Shaping a nanobody for an Actinomycetota response regulator

How does a binder cover a greasy patch that has charged groups around its rim? The site on this response regulator transcription factor from Actinomycetota sets leucine, valine and methionine side chains among arginines and a glutamate, and a nanobody has to accommodate both. All the structures and binding effects here are computed, and none is measured.

Target sequence: MTSILIVDDHPIVRQGLRSLLSNYPEFDVVGEAAAVDEGLAAFRRHRPDVSLVDIRLGSGSGLDLVDSILEEEPGARVVVVSSFDDDEYVTRSLRAGALGYVLKVDSPSVLVTAIETVAAGQRALSPRVTAHLVEQLMGEASSPEPDLDQVELRMLSMLSRGMSNGQIAEELYMSDTTVKRRLRVVFGKLGVSKRAEAVGAAARRGLI

Starting nanobody: EVQLVESGGGLVQAGGSLRLSCVASGIEDDFFLMAWYRQPPGNERDWVATIVFSGTLYADSVKGRFTVSRDNAKNTLYLQMNSLEPEDTATYYCWDLLNRIWGQGTLVTVSS

The predicted pose of the binder on its target:
């Protein structure tokens, strides 16, 4: 009745999920995949009601698969099943349009409930993931996300390792003057005036 | 482009009620990951309430008096504020977790 696609690069996880779901006559596992490309091909072939996607897919990211599925089929119903409750993975999955996020360490009943909820078009999160989002929502007012590009993030990483402006200039093939100017922009974006403050602010915001 | 606009603030007597609105454009997630904050005059922003999908949480200072709700048809998040006290005087902001944006704020003044 509810068709399910399983995408996870661990055969034991796929076997365990198939065994669990076989106890529910309303569920029909129509396909399995171990990688992003295989998962997308299986999605196109089966057009499942619900797709279970692991974030970590050996050769690639499950987030890339989630993005591809939802770009091709915006109404697709995806539950991310992950070993991690990392804030970035959760937020990126939900921003991409995934309806559910469940941890592999959660009880089997949490996954079954999430599949049922998502199959009905509703959103579902495991309790631990929900607690993380609530904590973020309660704490975000003090530190708006700065808009740093990749070069600026590399500069922050180098600052955190104790590198001088000269060392940063050599690494990035820039002049010392250019490094000073770019760092001043970075400090402004972080709302600080000193490099030690910048490293602290970046660490608190998860930028380094 | 995602934008948040709060409205419904104003002057109200202690014990009164107000309903604030937060209208979003460019958001497609039906206000499932949102928070209300407030900034009292001369103070830092304080967390007021959160909606996470169907669940809600409230700061102790507003619990039982404030209620968060949403109207998906109007693309609007609401904060119903009852039994208002002078300490509730603040500029109220809505915050979107996924897009990490603040609204412009709406001023609420509660007179004694």
């Amino acid at each position: 009745m509810t068709s399910i696609l399983i995408v996870d690069d661990h055969p034991i996880v796929r076997q365990g999920l198939r065994s669990l779901l076989s106890n529910y006559p309303e569920f029909d596992v129509v396909g399995e995949a171990a990688a992003v490309d295989e998962g997308l091909a299986a999605f196109r072939r089966h057009r499942p009601d619900v797709s279970l996607v692991d974030i970590r897919l050996g050769s690639g990211s499950g987030l890339d698969l989630v993005d591809s599925i939802l770009e091709e089929e915006p109404g697709a119903r995806v539950v991310v099943v992950s070993s991690f409750d990392d804030d970035e993975y959760v937020t990126r999955s939900l921003r991409a349009g995934a309806l559910g996020y469940v941890l592999k360490v959660d009880s089997p009943s949490v996954l079954v409930t999430a599949i049922e909820t998502v199959a009905a078009g509703q959103r579902a999160l495991s309790p631990r993931v929900t607690a993380h989002l609530v904590e973020q929502l309660m704490g975000e007012a003090s530190s708006p996300e700065p808009d740093l590009d990749q070069v600026e993030l590399r500069m922050l990483s180098m600052l955190s390792r104790g590198m001088s402006n000269g060392q940063i200039a050599e690494e990035l093939y820039m002049s010392d003057t250019t490094v000073k100017r770019r760092l001043r922009v970075v400090f402004g974006k972080l709302g600080v005036s000193k490099r030690a403050e910048a490293v602290g602010a970046a660490a608190r915001r998860g930028l380094i | 482009e995602v934008q948040l606009v709060e409205s419904g603030g104003g002057l109200v007597q202690a014990g009164g009620s107000l309903r604030l609105s937060c209208v979003a454009s460019g958001i497609e997630d039906d206000f499932f990951l949102m928070a209300w904050y407030r900034q009292p005059p001369g103070n830092e922003r304080d967390w007021v309430a959160t909606i996470v999908f169907s669940g809600t949480l409230y700061a102790d200072s507003v619990k039982g008096r404030f209620t968060v709700s949403r109207d998906n048809a109007k693309n609007t998040l609401y904060l119903q504020m009852n039994s208002l006290e002078p300490e509730d005087t603040a500029t109220y902001y809505c915050w979107d977790l996924l897009n990490r944006i603040w609204g412009q704020g709406t001023l609420v003044t509660v007179s004694s």

Numbering is sequential along each chain, with no antibody scheme. Every swap is in the nanobody, and each variant is built on and compared with the running best, initially the starting design.

What happens with L97S and R100K together? In CDR3, L97 rests against target L133, Q136 and L137, while R100 forms a salt bridge with target E140 near the like charge of target R95. The variant is a poorer predicted binder and is dropped. It has no reliable modelled placement, so contacts cannot explain the loss.

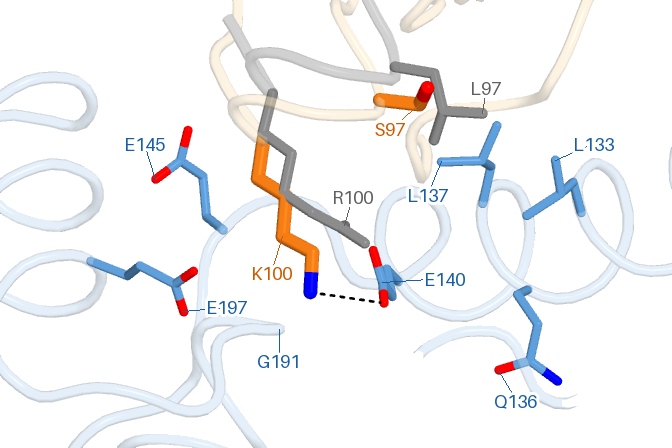
L97S and R100K near target L133, Q136, L137 and E140, with old side chains gray, new ones orange and target residues blue. In every panel, a dashed line is a polar contact in that particular model; the description keeps to bonds found in a majority of the models.

How do T50I, F53L and L97S fare? In CDR2, T50 touches target L137 and F53 lies against target R123 and L125; L97 sits as before. The predicted effect is large and positive, making this the running best. I50 reaches target V134, L137 and M138, L53 keeps its predecessor's partners, and S97 only grazes the target. Trading a hydroxyl for hydrocarbon at 50 plausibly suits the greasy surface, though no swap can be credited alone.

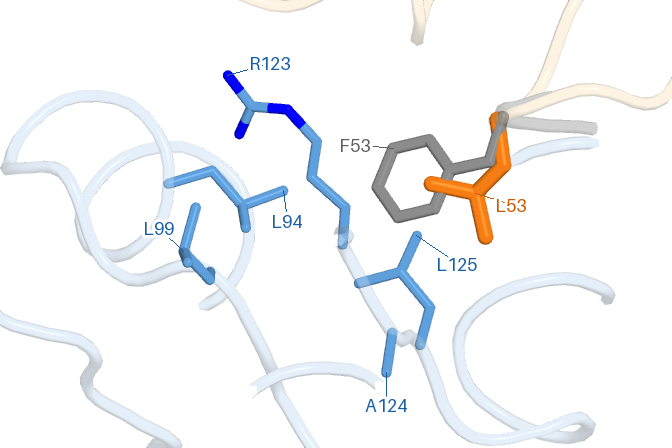
F53L beside target R123 and L125.

What does I50L do, given that I50 spans target V134, L137 and M138? This variant is expected to be a much weaker binder, so isoleucine stays. The nanobody shifts, and L50 keeps L137 and M138 but loses V134. The two side chains are isomers, which suggests that shape matters here, perhaps isoleucine's branch close to the backbone.

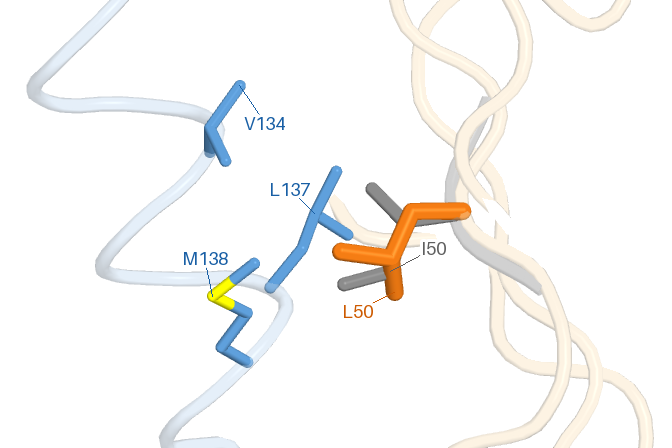
I50L near target V134, L137 and M138, with the old binder laid onto the new pose.

What about F32D, L33F and I50T? In CDR1, F32 meets target L94 and R123, and L33 meets target L133; I50 covers the same greasy patch. The result is a far poorer predicted binder and is set aside. No dependable pose emerges, although making two hydrophobic contact residues polar is a possible cause.

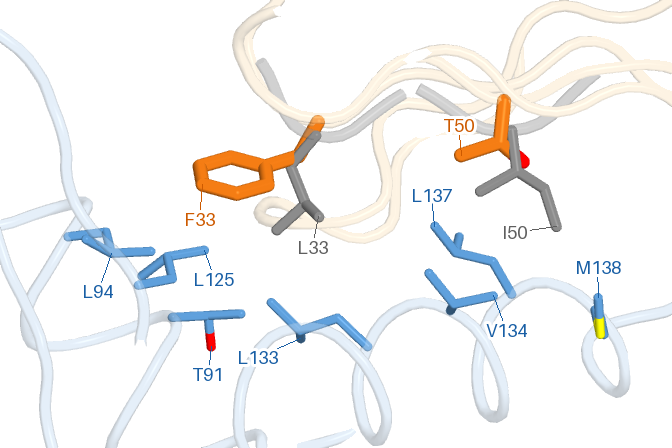
L33F and I50T near target L133, V134, L137 and M138, with the variant laid onto the earlier design's pose.

Where do D29H and S97L lead? D29 in CDR1 has no lasting target contact, and S97 just brushes target Q136 and L137. The pair gives a better predicted binder and is carried forward. In a shifted pose, L97 nestles against target T91, Q136 and L137, and framework Y37 regains a hydrogen bond to the target M138 backbone. H29 makes no lasting contact either, so fuller packing at 97 is the likelier explanation, though it is not isolated.

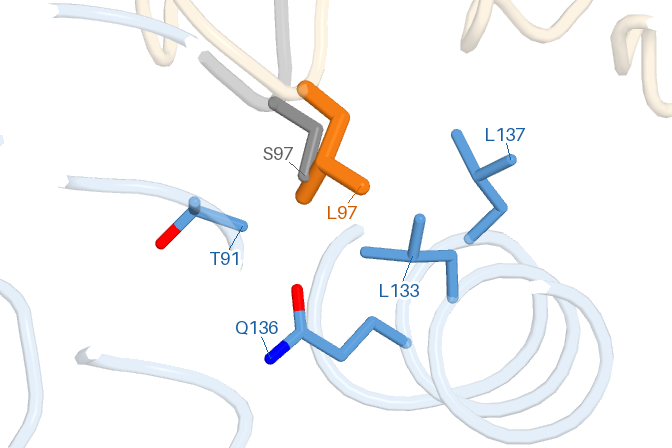
S97L among target T91, L133, Q136 and L137.

How does the design respond to L53R, L97T and L98V? L53 lies on target R123 and L125, L97 on target T91, Q136 and L137, and L98 in CDR3 on target T91 and L94. The predicted effect is negative, and all three leucines stay. The pose moves: R53 hydrogen-bonds to the target R123 backbone, T97 makes only glancing contact, and V98 trades packing with target T91 for R95. The new bond probably cannot repay the lost hydrophobic contact.

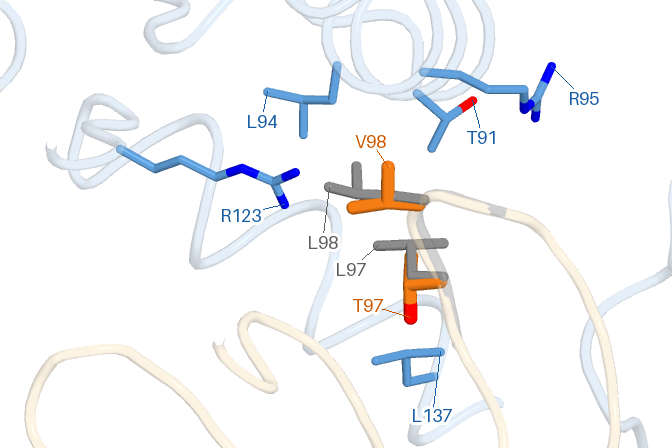
L97T and L98V near target T91, L94, R95 and L137, with the old binder laid onto the new pose.

What do F32D, L33F and I50T do on this newer background? Here F32 touches target R123, L33 target L133, and I50 target L137 and M138. A much weaker binder is expected, and the swaps are discarded. In a shifted pose, F33 spreads across target L94, R123, L125 and L133, but D32 hardly reaches R123 and T50 keeps only L137. Thinner packing at 32 and 50 may outweigh whatever the new ring adds.

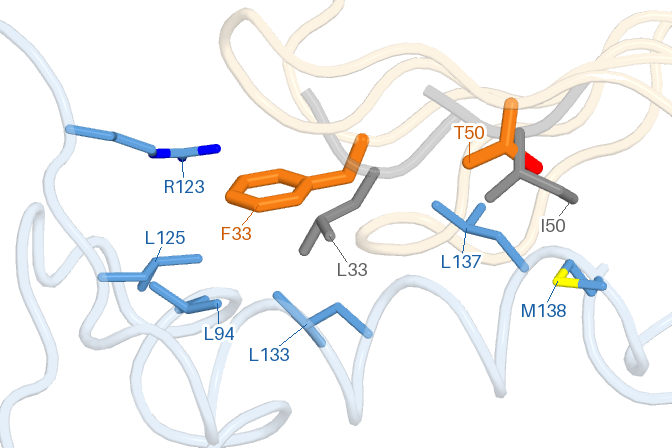
L33F and I50T near target L94, L125, L133 and L137, with the old binder laid onto the new pose.

What comes of I50M with W95F? I50 contacts target L137 and M138, while W95 in CDR3 skims target L137. The predicted effect is strongly negative, so neither is kept. M50 touches target V134 and M138 but leaves L137, F95 meets target A141, and the nanobody's Y37 loses its bond to the target M138 backbone. Flexible methionine may fit less snugly than isoleucine, but either swap could be responsible.

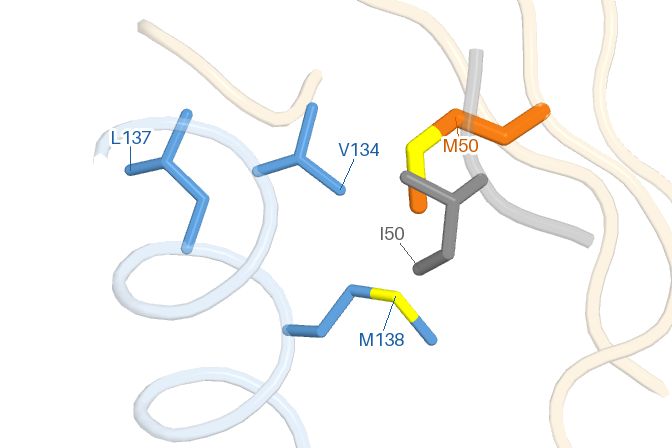
I50M beside target V134, L137 and M138.

What is the effect of D30G, at a CDR1 aspartate that forms a salt bridge with target R123? It yields a poorer predicted binder, and D30 remains. Glycine makes no steady contact, so the lost charge pair is the likely cost, perhaps along with a looser loop.

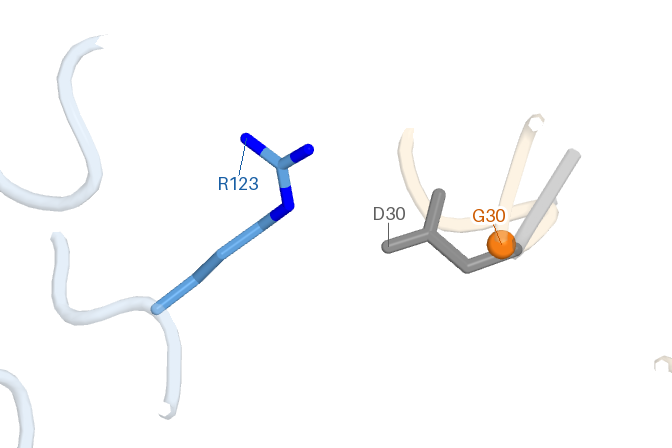
D30G beside target R123.

How does L98P fare, where leucine leans on target T91 and L94? The variant is expected to be a far weaker binder and is not kept. P98 has a backbone hydrogen bond to target R95 but neither of those packing contacts. Proline's compact ring probably cannot reach as leucine does, and it may also constrain the loop.

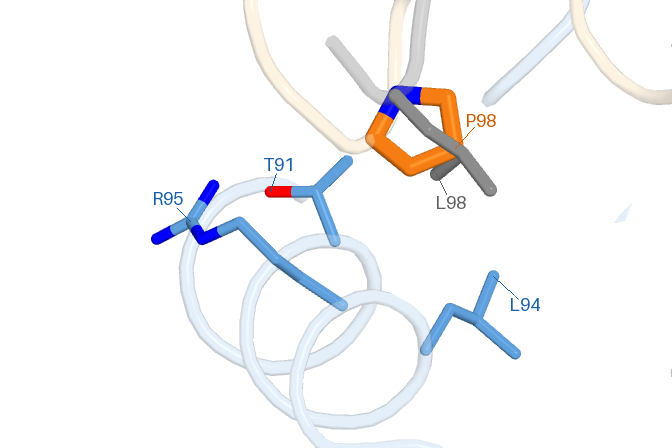
L98P near target T91, L94 and R95.

And L98Q, replacing that same leucine against target T91 and L94? The predicted effect is negative, leaving L98 in place. Q98 touches target L94 and hydrogen-bonds to its backbone, with a backbone bond to target R95 as well, but loses T91. Leucine, valine, proline and glutamine all touch this area differently, yet only leucine reaches both T91 and L94, which may be what counts.

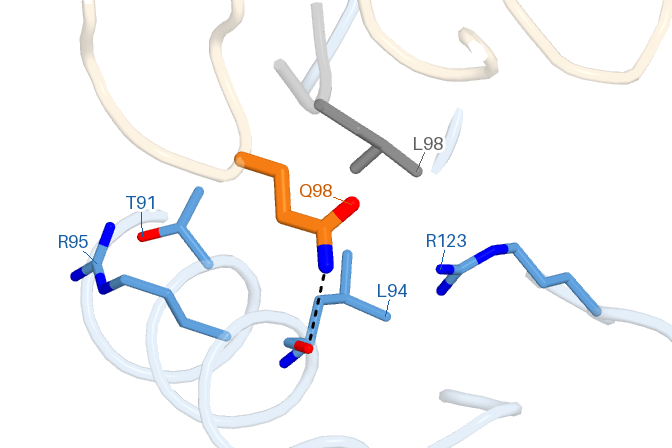
L98Q near target T91, L94 and R95.

What does R100K do alone, now that R100 only grazes target E140? It makes a better predicted binder and becomes the running best. K100 has no persistent target contact, and the nanobody's L57 moves from target V134 to M138. These contacts do not explain the gain. The earlier loss with K100 came alongside L97S and on a different background.

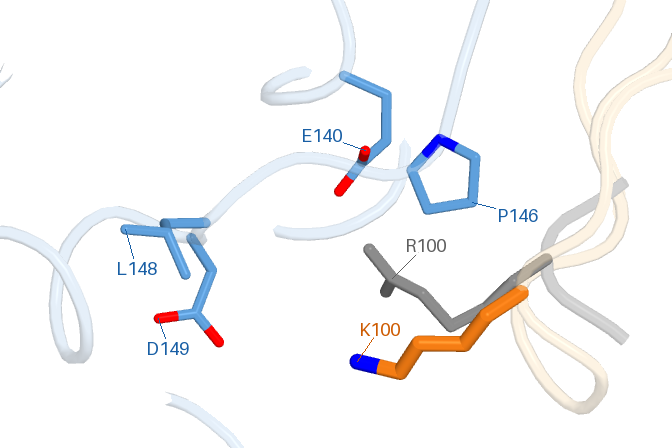
R100K with target E140, P146, L148 and D149.

What follows from G55T, L57V and L97S? In CDR2, G55 has no steady contact and L57 touches target M138; L97 lies along target Q136 and L137. Predicted binding is essentially unchanged, and the running best stands. The nanobody shifts, with T55 meeting target T130, V57 meeting target V134, and S97 touching target L137 while hydrogen-bonding to target E140. These gains may offset losses such as Y37's bond to the target M138 backbone.

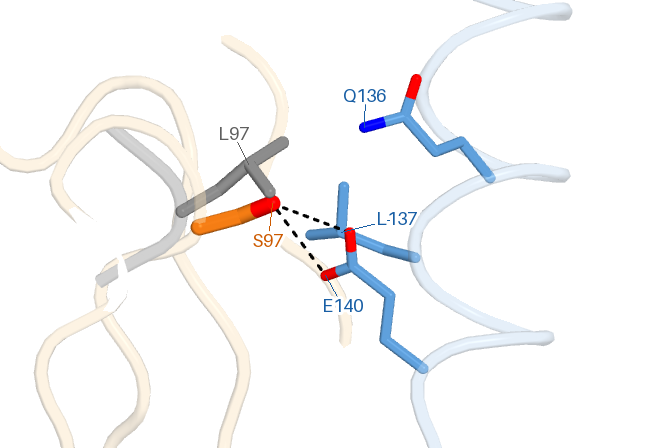
L97S near target Q136, L137 and E140, with the old binder laid onto the new pose.

How about L97I, in place of the leucine against target Q136 and L137? This is a much poorer predicted binder, so leucine is retained. I97 touches the same residues, leaving the loss unexplained by contacts. Branching near the backbone may fit awkwardly in this loop.

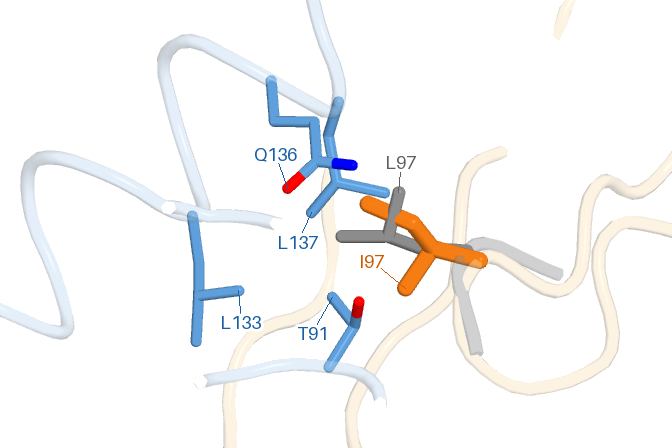
L97I among target T91, L133, Q136 and L137.

What happens with G55T and L97S when L57 is left alone? G55 again starts without a steady partner, and L97 against target Q136 and L137. A weaker binder is expected, and the pair is dropped. As the pose shifts, T55 brushes target T130 and S97 hydrogen-bonds to target Q136 and E140, but Y37 loses its bonds to the target M138 and E140 backbone. The version that included L57V held level, suggesting that valine at 57 compensates in this setting.

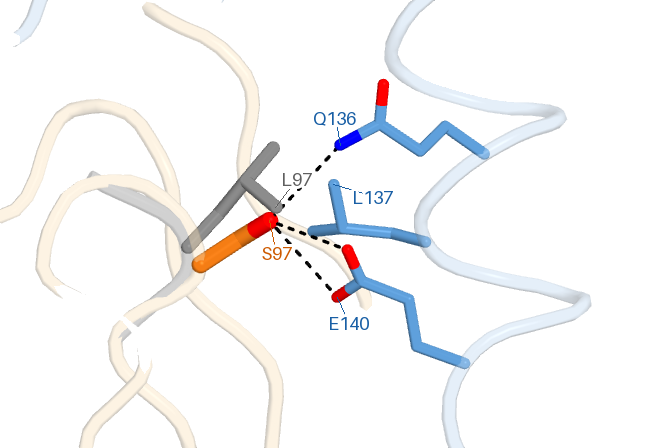
L97S beside target Q136, L137 and E140, with the old binder laid onto the new pose.

The overall best carries D29H, T50I, F53L and R100K. It is a far better predicted binder than the starting design, with moderate confidence in its modelled interface.

Final nanobody: EVQLVESGGGLVQAGGSLRLSCVASGIEHDFFLMAWYRQPPGNERDWVAIIVLSGTLYADSVKGRFTVSRDNAKNTLYLQMNSLEPEDTATYYCWDLLNKIWGQGTLVTVSS

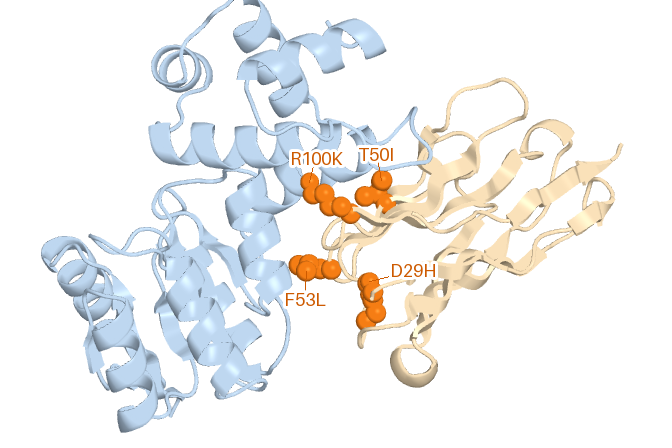
The whole final complex, with the target pale blue, the binder pale orange and side chains that differ from the start as orange spheres.

So what does this target want? The predictions favor hydrophobic side chains of particular shapes: isoleucine at nanobody position 50 against target L137 and M138, leucine at 97 against target Q136 and L137, and leucine at 98 against target T91 and L94. Around them, the nanobody's F32, L33, W47, L53 and L57 add packing, and its Y37 hydrogen-bonds to the target backbone, though none of these is tested alone. An acidic side chain at 30 is favored for pairing with target R123, and lysine over arginine at 100 in this design.

The predictions argue against exchanging leucine and isoleucine at 50 or 97, against proline or glutamine at 98, and against glycine at 30. Serine at 97 is tolerated in some combinations, but new hydrogen bonds generally do not improve predicted binding when they come at the expense of well-fitted packing.